The target is a DUF4936 domain-containing protein from Pseudomonadota.

Target sequence: MSSQLFIYYRIPKTEISVAIQCAQRLMHALREQGLGHGQLFQREEADKPYFTLMEVIYPNPGHSDSLGTFTTQVELLAANCFADLPSNPGRHIELFSEVNG

Starting nanobody, numbered sequentially along the chain: EVQLVESGGGVVQPGGSLRLSCAASGFTLSSYIMYWYRQAAGIERELIAAIATDGTALYVDSVKGRFTISRDNSENTMYLQMNSLRAEDTGLYYCARGPREDSVRPGNGIVDSWGQGTLVTVSS

Structure prediction before any mutation:
Amino acid sequence: MSSQLFIYYRIPKTEISVAIQCAQRLMHALREQGLGHGQLFQREEADKPYFTLMEVIYPNPGHSDSLGTFTTQVELLAANCFADLPSNPGRHIELFSEVNG
Amino acid sequence: EVQLVESGGGVVQPGGSLRLSCAASGFTLSSYIMYWYRQAAGIERELIAAIATDGTALYVDSVKGRFTISRDNSENTMYLQMNSLRAEDTGLYYCARGPREDSVRPGNGIVDSWGQGTLVTVSS
């Protein structure tokens, strides 16, 4: 049984390129610090002035029994990586466990 | 009832120091990950420091080396020692309760309880 963090937020269309760069820095920092790895997804919201950006983050095995601490480390890295983003959106964090089948 | 009460804010000159306190009641502080956030006027609260249940301290780059988070379990109180203060450190400082070490709370952010905030003003 593995768990992943799903983290999403809204980004004004004018800032989407900068936001993607910030999120890419976070993905790199996760690998560099041995915390885990992640994938980035975006959705342009029809008739809205924003995109939704989604991070799917996979903890490395040593972190799966300390998800509160792991998530705190991710959010501290995110605070560093997103420092240049003017909108600074609220990050919605969800935890899901993979369903094996 | 979970309560978090911050104190120790004030006015200080650049380069000065302040120590903030967060008195917790209604729970055992060391069983939860605890945070300090700050909020400058007109922007969202930003996470600046965390203390894990085992006492490990974590910081954002902008305060690393200048701020120290700590706790006193016998007083059920968390602290933020702030040194080498700059004008950009001005804002409301909140202590916040995060999750237990082995859990993640669903929803917007990682905080389940907030204090009222204590004001820090850094000006000449």
């Amino acid at each position: 049984m593995s768990s992943q963090l799903f983290i999403y937020y809204r980004i004004p269309k004018t800032e989407i390129s900068v936001a993607i760069q910030c999120a890419q820095r976070l993905m790199h920092a996760l690998r560099e610090q041995g915390l885990g790895h992640g994938q980035l997804f975006q959705r342009e919201e029809a008739d809205k002035p924003y995109f939704t950006l989604m991070e799917v983050i996979y903890p490395n095995p040593g972190h799966s029994d300390s998800l509160g601490t792991f998530t705190t480390q991710v959010e501290l890295l995110a605070a560093n990586c997103f420092a240049d983003l003017p909108s600074n959106p609220g990050r919605h964090i969800e935890l899901f466990s993979e369903v094996n089948g | 009832e979970v309560q978090l009460v911050e104190s120790g804010g004030g006015v200080v000159q650049p380069g000065g120091s302040l120590r903030l306190s967060c008195a917790a009641s209604g729970f055992t502080l060391s069983s939860y990950i605890m945070y300090w956030y700050r909020q400058a006027a007109g922007i969202e609260r930003e996470l600046i420091a965390a203390i894990a249940t085992d006492g490990t301290a974590l910081y954002v780059d902008s305060v690393k080396g200048r701020f120290t988070i700590s706790r006193d379990n016998s007083e059920n109180t968390m602290y933020l020692q702030m040194n080498s203060l700059r004008a950009e450190d001005t804002g409301l400082y909140y202590c916040a309760r995060g999750p237990r070490e082995d859990s993640v709370r669903p929803g917007n952010g990682i905080v389940d309880s907030w204090g009222q905030g204590t004001l820090v003003t850094v000006s000449s």

All structures and outcomes here are computed, not measured, and come from assessing predicted binding interfaces.

## Design 1: positions 29 and 106

With L29F in CDR1 and P106S in CDR3, predicted affinity rises. Position 29 has no steady target contact before or after. Serine, like proline, only grazes target I93 and E94, though it also reaches L95, while binder D61 loses a hydrogen bond to target N80. These contacts do not explain the gain. This design becomes the template, the basis for further mutations and comparisons.

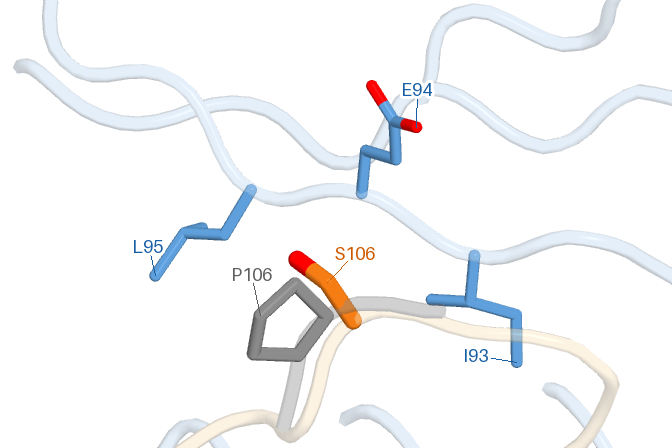
P106S beside target I93, E94 and L95, with the old side chain gray, the new one orange and target residues blue. Here and below, any dashes link polar atoms that lie close in one sampled model; the text follows the consensus of the predictions, so the two can differ.

## Design 2: positions 101 and 105

E101L and R105Y make the nanobody far less likely to bind, by the model. In the template, E101 forms backbone hydrogen bonds with target G68 and T69, and R105 brushes target I93. The variant cannot be placed reliably, and neither mutation can be blamed alone.

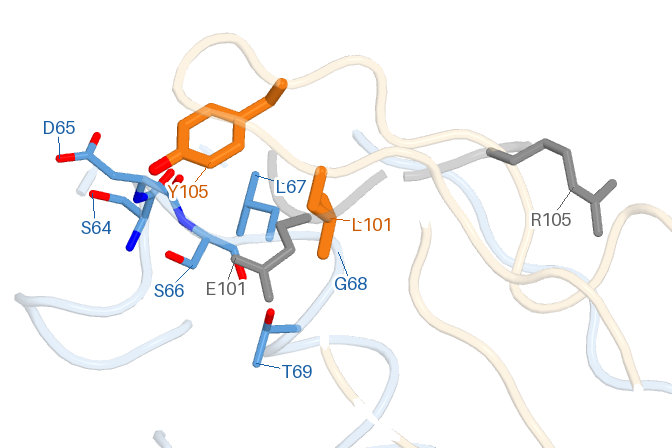
E101L and R105Y overlaid on the template's pose, beside target S64 through T69.

## Design 3: positions 101 and 107

Pairing E101L with G107W greatly weakens the modelled interaction, leaving no dependable pose. Binder G107 normally hydrogen-bonds, backbone to backbone, with the target strand at I93. Tryptophan may crowd this pairing, but E101L, shared with the previous design, could also be responsible.

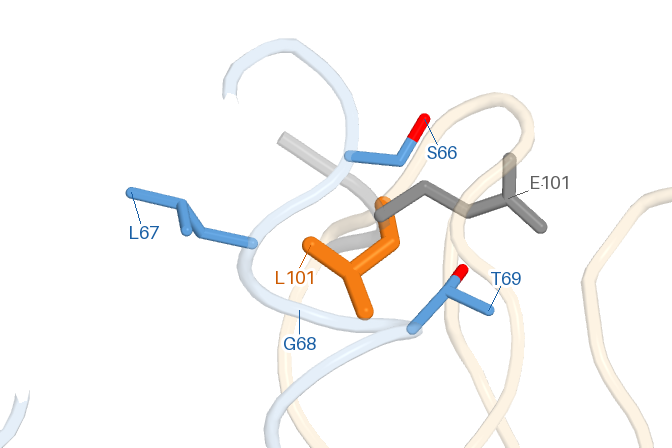
E101L overlaid on the template's pose, near target S66, L67, G68 and T69.

## Design 4: position 35

Y35P sends predicted affinity sharply down. The binder's tyrosine lies against target T72 and hydrogen-bonds to it, whereas the proline variant has no clear binding mode. Proline lacks a backbone NH and may distort the nanobody's own structure here.

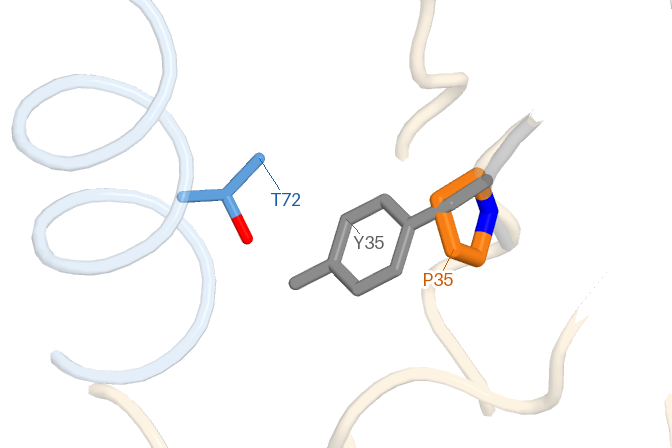
Y35P superimposed on the template's pose, next to target T72.

## Design 5: position 33

With I33L in CDR1, the modelled interaction gets weaker. Either side chain rests on target G68 and T69, so the local contacts offer no explanation. Farther away, binder N108 loses contact with target H92, while binder S106 gains a hydrogen bond to the backbone of target L95.

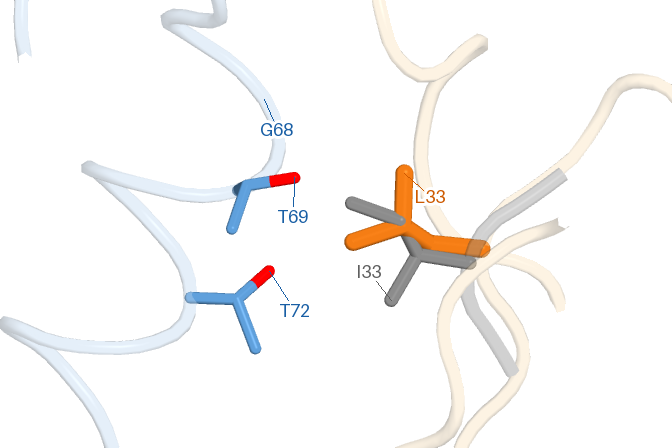
I33L beside target G68, T69 and T72.

## Design 6: positions 50 and 104

A50V and V104A together cause a large fall in predicted affinity, and the pose becomes uncertain. In the template, A50 only skims target T72 and L76, whereas V104 nestles among target L5, L67 and L95. Alanine would cover these hydrophobic leucines less well, a plausible cause, although added bulk at position 50 may contribute.

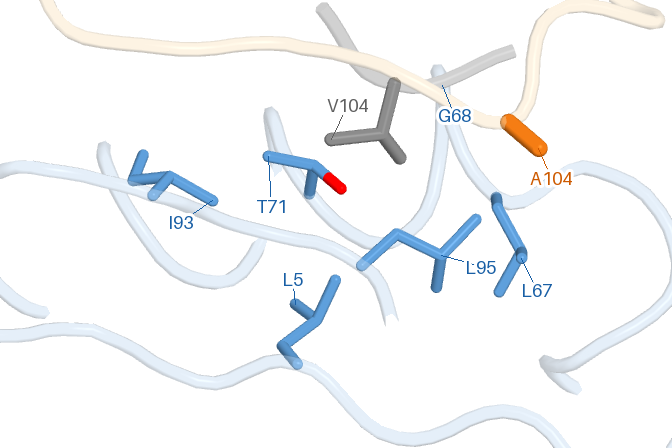
V104A among target residues including L5, L67 and L95.

## Design 7: position 33

I33Y makes the modelled interaction much weaker. Tyrosine keeps isoleucine's contacts with target G68 and T69 and adds hydrogen bonds to T69. However, binder E101 loses its backbone bonds to those residues, and binder S103 loses its bond to G68. The larger ring may displace CDR3, so that its new bonds cost more than they return.

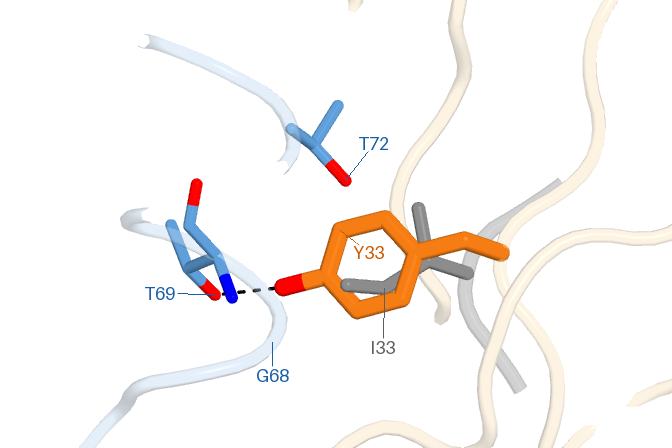
I33Y beside target G68, T69 and T72.

## Design 8: position 108

N108E leaves predicted affinity about the same. Glutamate retains asparagine's contact with target H92 and reaches G90, and binder D61 regains its hydrogen bond to target N80. The charge seems tolerated, but the added contacts bring no clear benefit, and the template keeps N108.

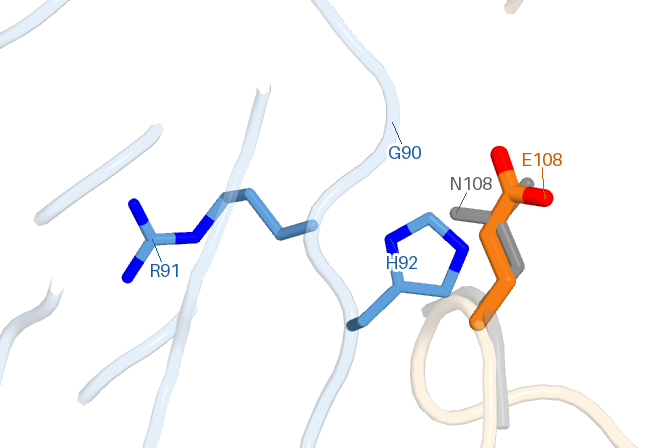
N108E next to target G90, R91 and H92.

## Design 9: positions 58 and 103

Carrying L58I and S103G, the nanobody is much less likely to bind, by the model, and finds no convincing pose. Template L58 lies against target helix residues Q73 and L76, and S103 makes a backbone hydrogen bond with target G68. Isoleucine's branching may fit poorly, or glycine may loosen CDR3; the effects cannot be separated.

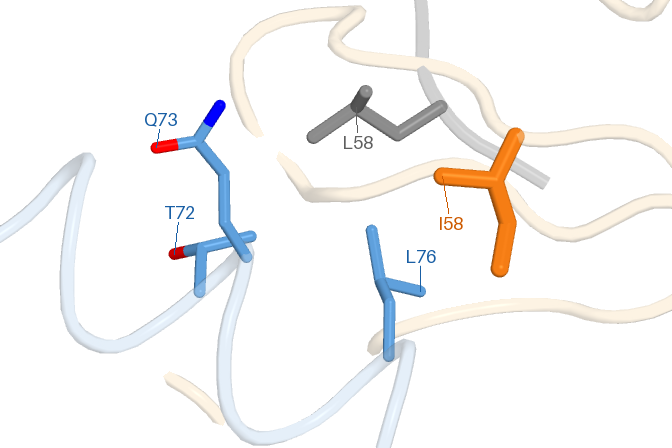
L58I beside target T72, Q73 and L76.

## Design 10: positions 50 and 107

A50T with G107Y lowers predicted affinity steeply, and no reliable complex emerges. Both enlarge small binder residues: A50 near target T72 and L76, and G107 paired with target I93. Crowding is plausible, as in the earlier enlargements at these positions, but neither position has been changed alone.

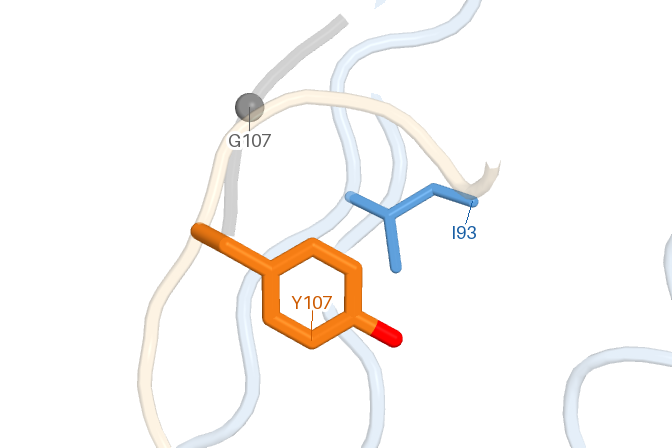
G107Y overlaid on the template's pose, beside target I93.

## Design 11: positions 101 and 106

With E101N and S106I, the modelled interaction gets stronger. N101 keeps the backbone bonds to target G68 and T69, adding contact with S66 and a hydrogen bond to T69. Where serine made glancing contact, the larger, nonpolar I106 settles against target E94 and L95. Binder P99 and N108 lose their respective contacts with target G68 and H92. Both mutations enter the template.

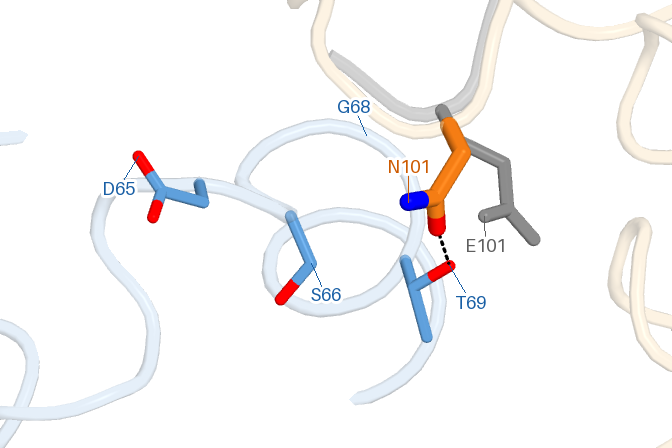
E101N near target D65, S66, G68 and T69.

## Design 12: position 109

G109I makes binding far less likely, by the model. The binder's glycine shares a backbone hydrogen bond with target R91, while the variant cannot be positioned with confidence. A branched side chain probably obstructs this close approach or disfavors the loop shape that glycine allows.

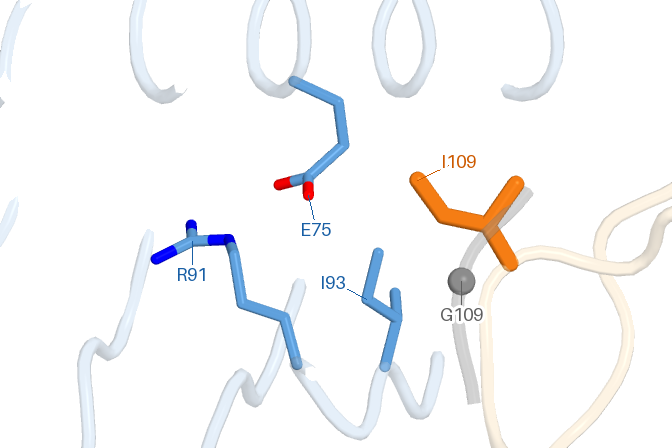
G109I beside target E75, R91 and I93.

## Design 13: position 101

The reversion N101E leaves the modelled interaction essentially unchanged. Glutamate gives up the contact with target S66 and the extra bond to T69, but preserves the backbone bonds to G68 and T69. This points to S106I as the main source of the gain in design 11. The template retains N101.

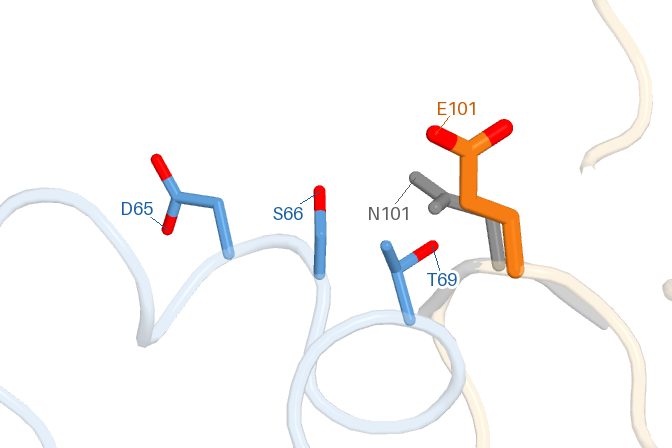
N101E near target D65, S66 and T69.

## Design 14: position 106

On reverting I106S, predicted affinity falls sharply. Without isoleucine against target E94 and L95, no trustworthy pose remains, which supports a role for nonpolar bulk here. Serine does allow a pose alongside binder E101 in design 1, so the size of this loss may depend on context.

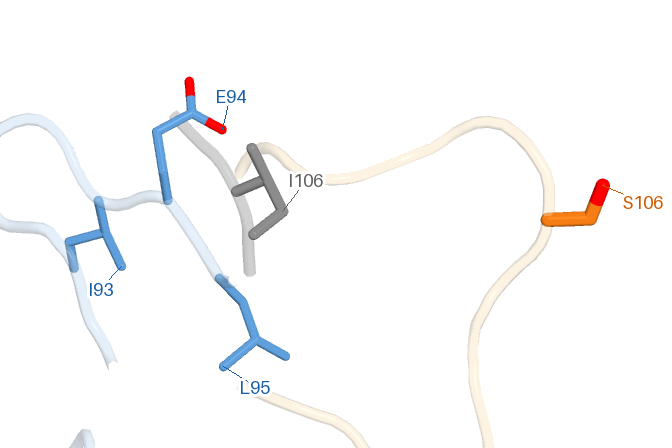
I106S superimposed on the template's pose, beside target I93, E94 and L95.

## Design 15: position 52

A52L in CDR2 strengthens the modelled interaction. Alanine scarcely reaches target T69, whereas leucine sits against it, probably filling spare room beside the helix. The mutation joins the template.

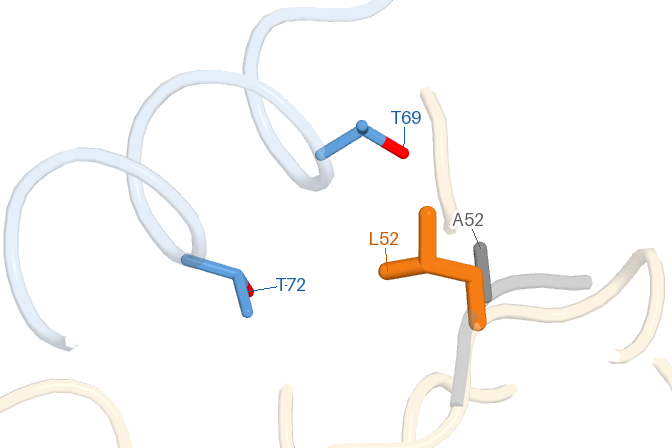
A52L next to target T69 and T72.

## Design 16: position 35

After Y35N, predicted affinity holds roughly level. Asparagine loses tyrosine's hydrogen bond and close contact with target T72, but binder I33 and I110 now meet that residue and may compensate. I33 also shifts from target G68 to T69, and binder S103 loses its backbone bond to G68. Tyrosine thus seems replaceable, suggesting that the Y35P penalty arises from proline itself. The template keeps Y35.

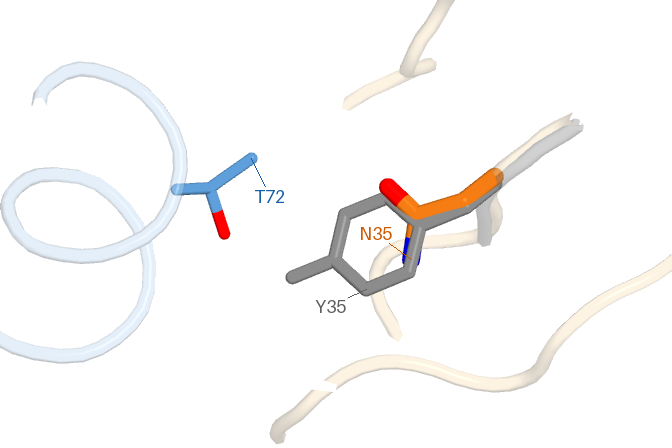
Y35N beside target T72.

## Design 17: positions 58 and 110

Combining L58Y and I110F makes binding less likely, by the model. Y58 adds target Q73 to leucine's contact with L76, and F110 extends beyond target E75 to T71, T72 and I93. Meanwhile, the backbone bonds from binder N101 and S103 to the target's G68–T69 segment disappear. As with I33Y, aromatic bulk may shift CDR3, though neither mutation is tested alone. The template stands.

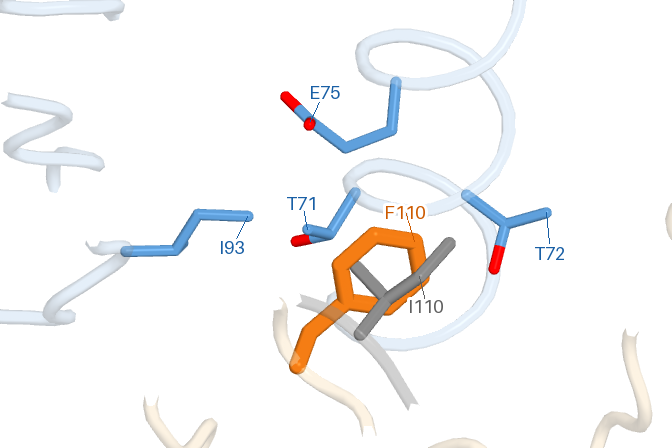
I110F among target T71, T72, E75 and I93.

## The final design and what the target favors

Design 15 is the best overall, with far higher predicted affinity than the start and a confidently modelled interface. It carries L29F, A52L, E101N and P106I.

Final sequence: EVQLVESGGGVVQPGGSLRLSCAASGFTFSSYIMYWYRQAAGIERELIAAILTDGTALYVDSVKGRFTISRDNSENTMYLQMNSLRAEDTGLYYCARGPRNDSVRIGNGIVDSWGQGTLVTVSS

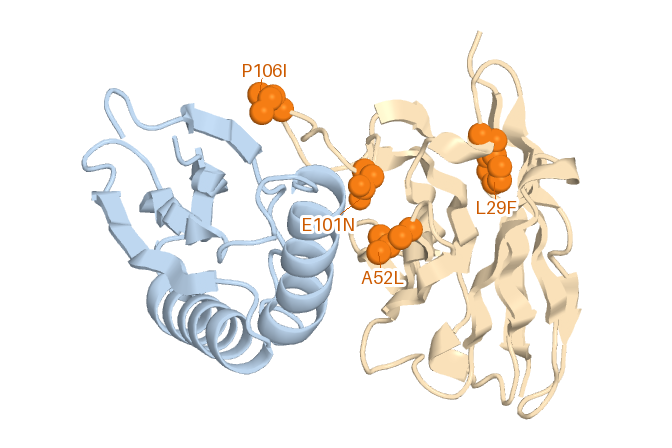
The final complex, with the target pale blue, the binder pale orange and side chains that differ from the start as orange spheres.

The predictions favor a CDR3 held by backbone hydrogen bonds: binder 101 and 103 to the target helix at G68 and T69, G107 to target I93, and G109 to target R91. Asparagine or glutamate serves at 101, glycine is preferred at 109, and S103 and G107 are prudent to keep, although they are changed only in pairs of mutations.

Around these bonds, the model favors aliphatic side chains: binder V104 among target L5, L67 and L95, I106 against target E94 and L95, L52 on target T69, and I33 on target G68. Binder L47, L58 and I110 cover target E75 and L76, while binder V60 and D61 meet target N80. Binder position 35 accepts tyrosine or asparagine, and 108 asparagine or glutamate.

The predictions argue against proline at 35, leucine or tyrosine at 33, bulk in place of the contacting glycines, and aromatic rings that add contacts at the expense of CDR3's backbone hydrogen bonds.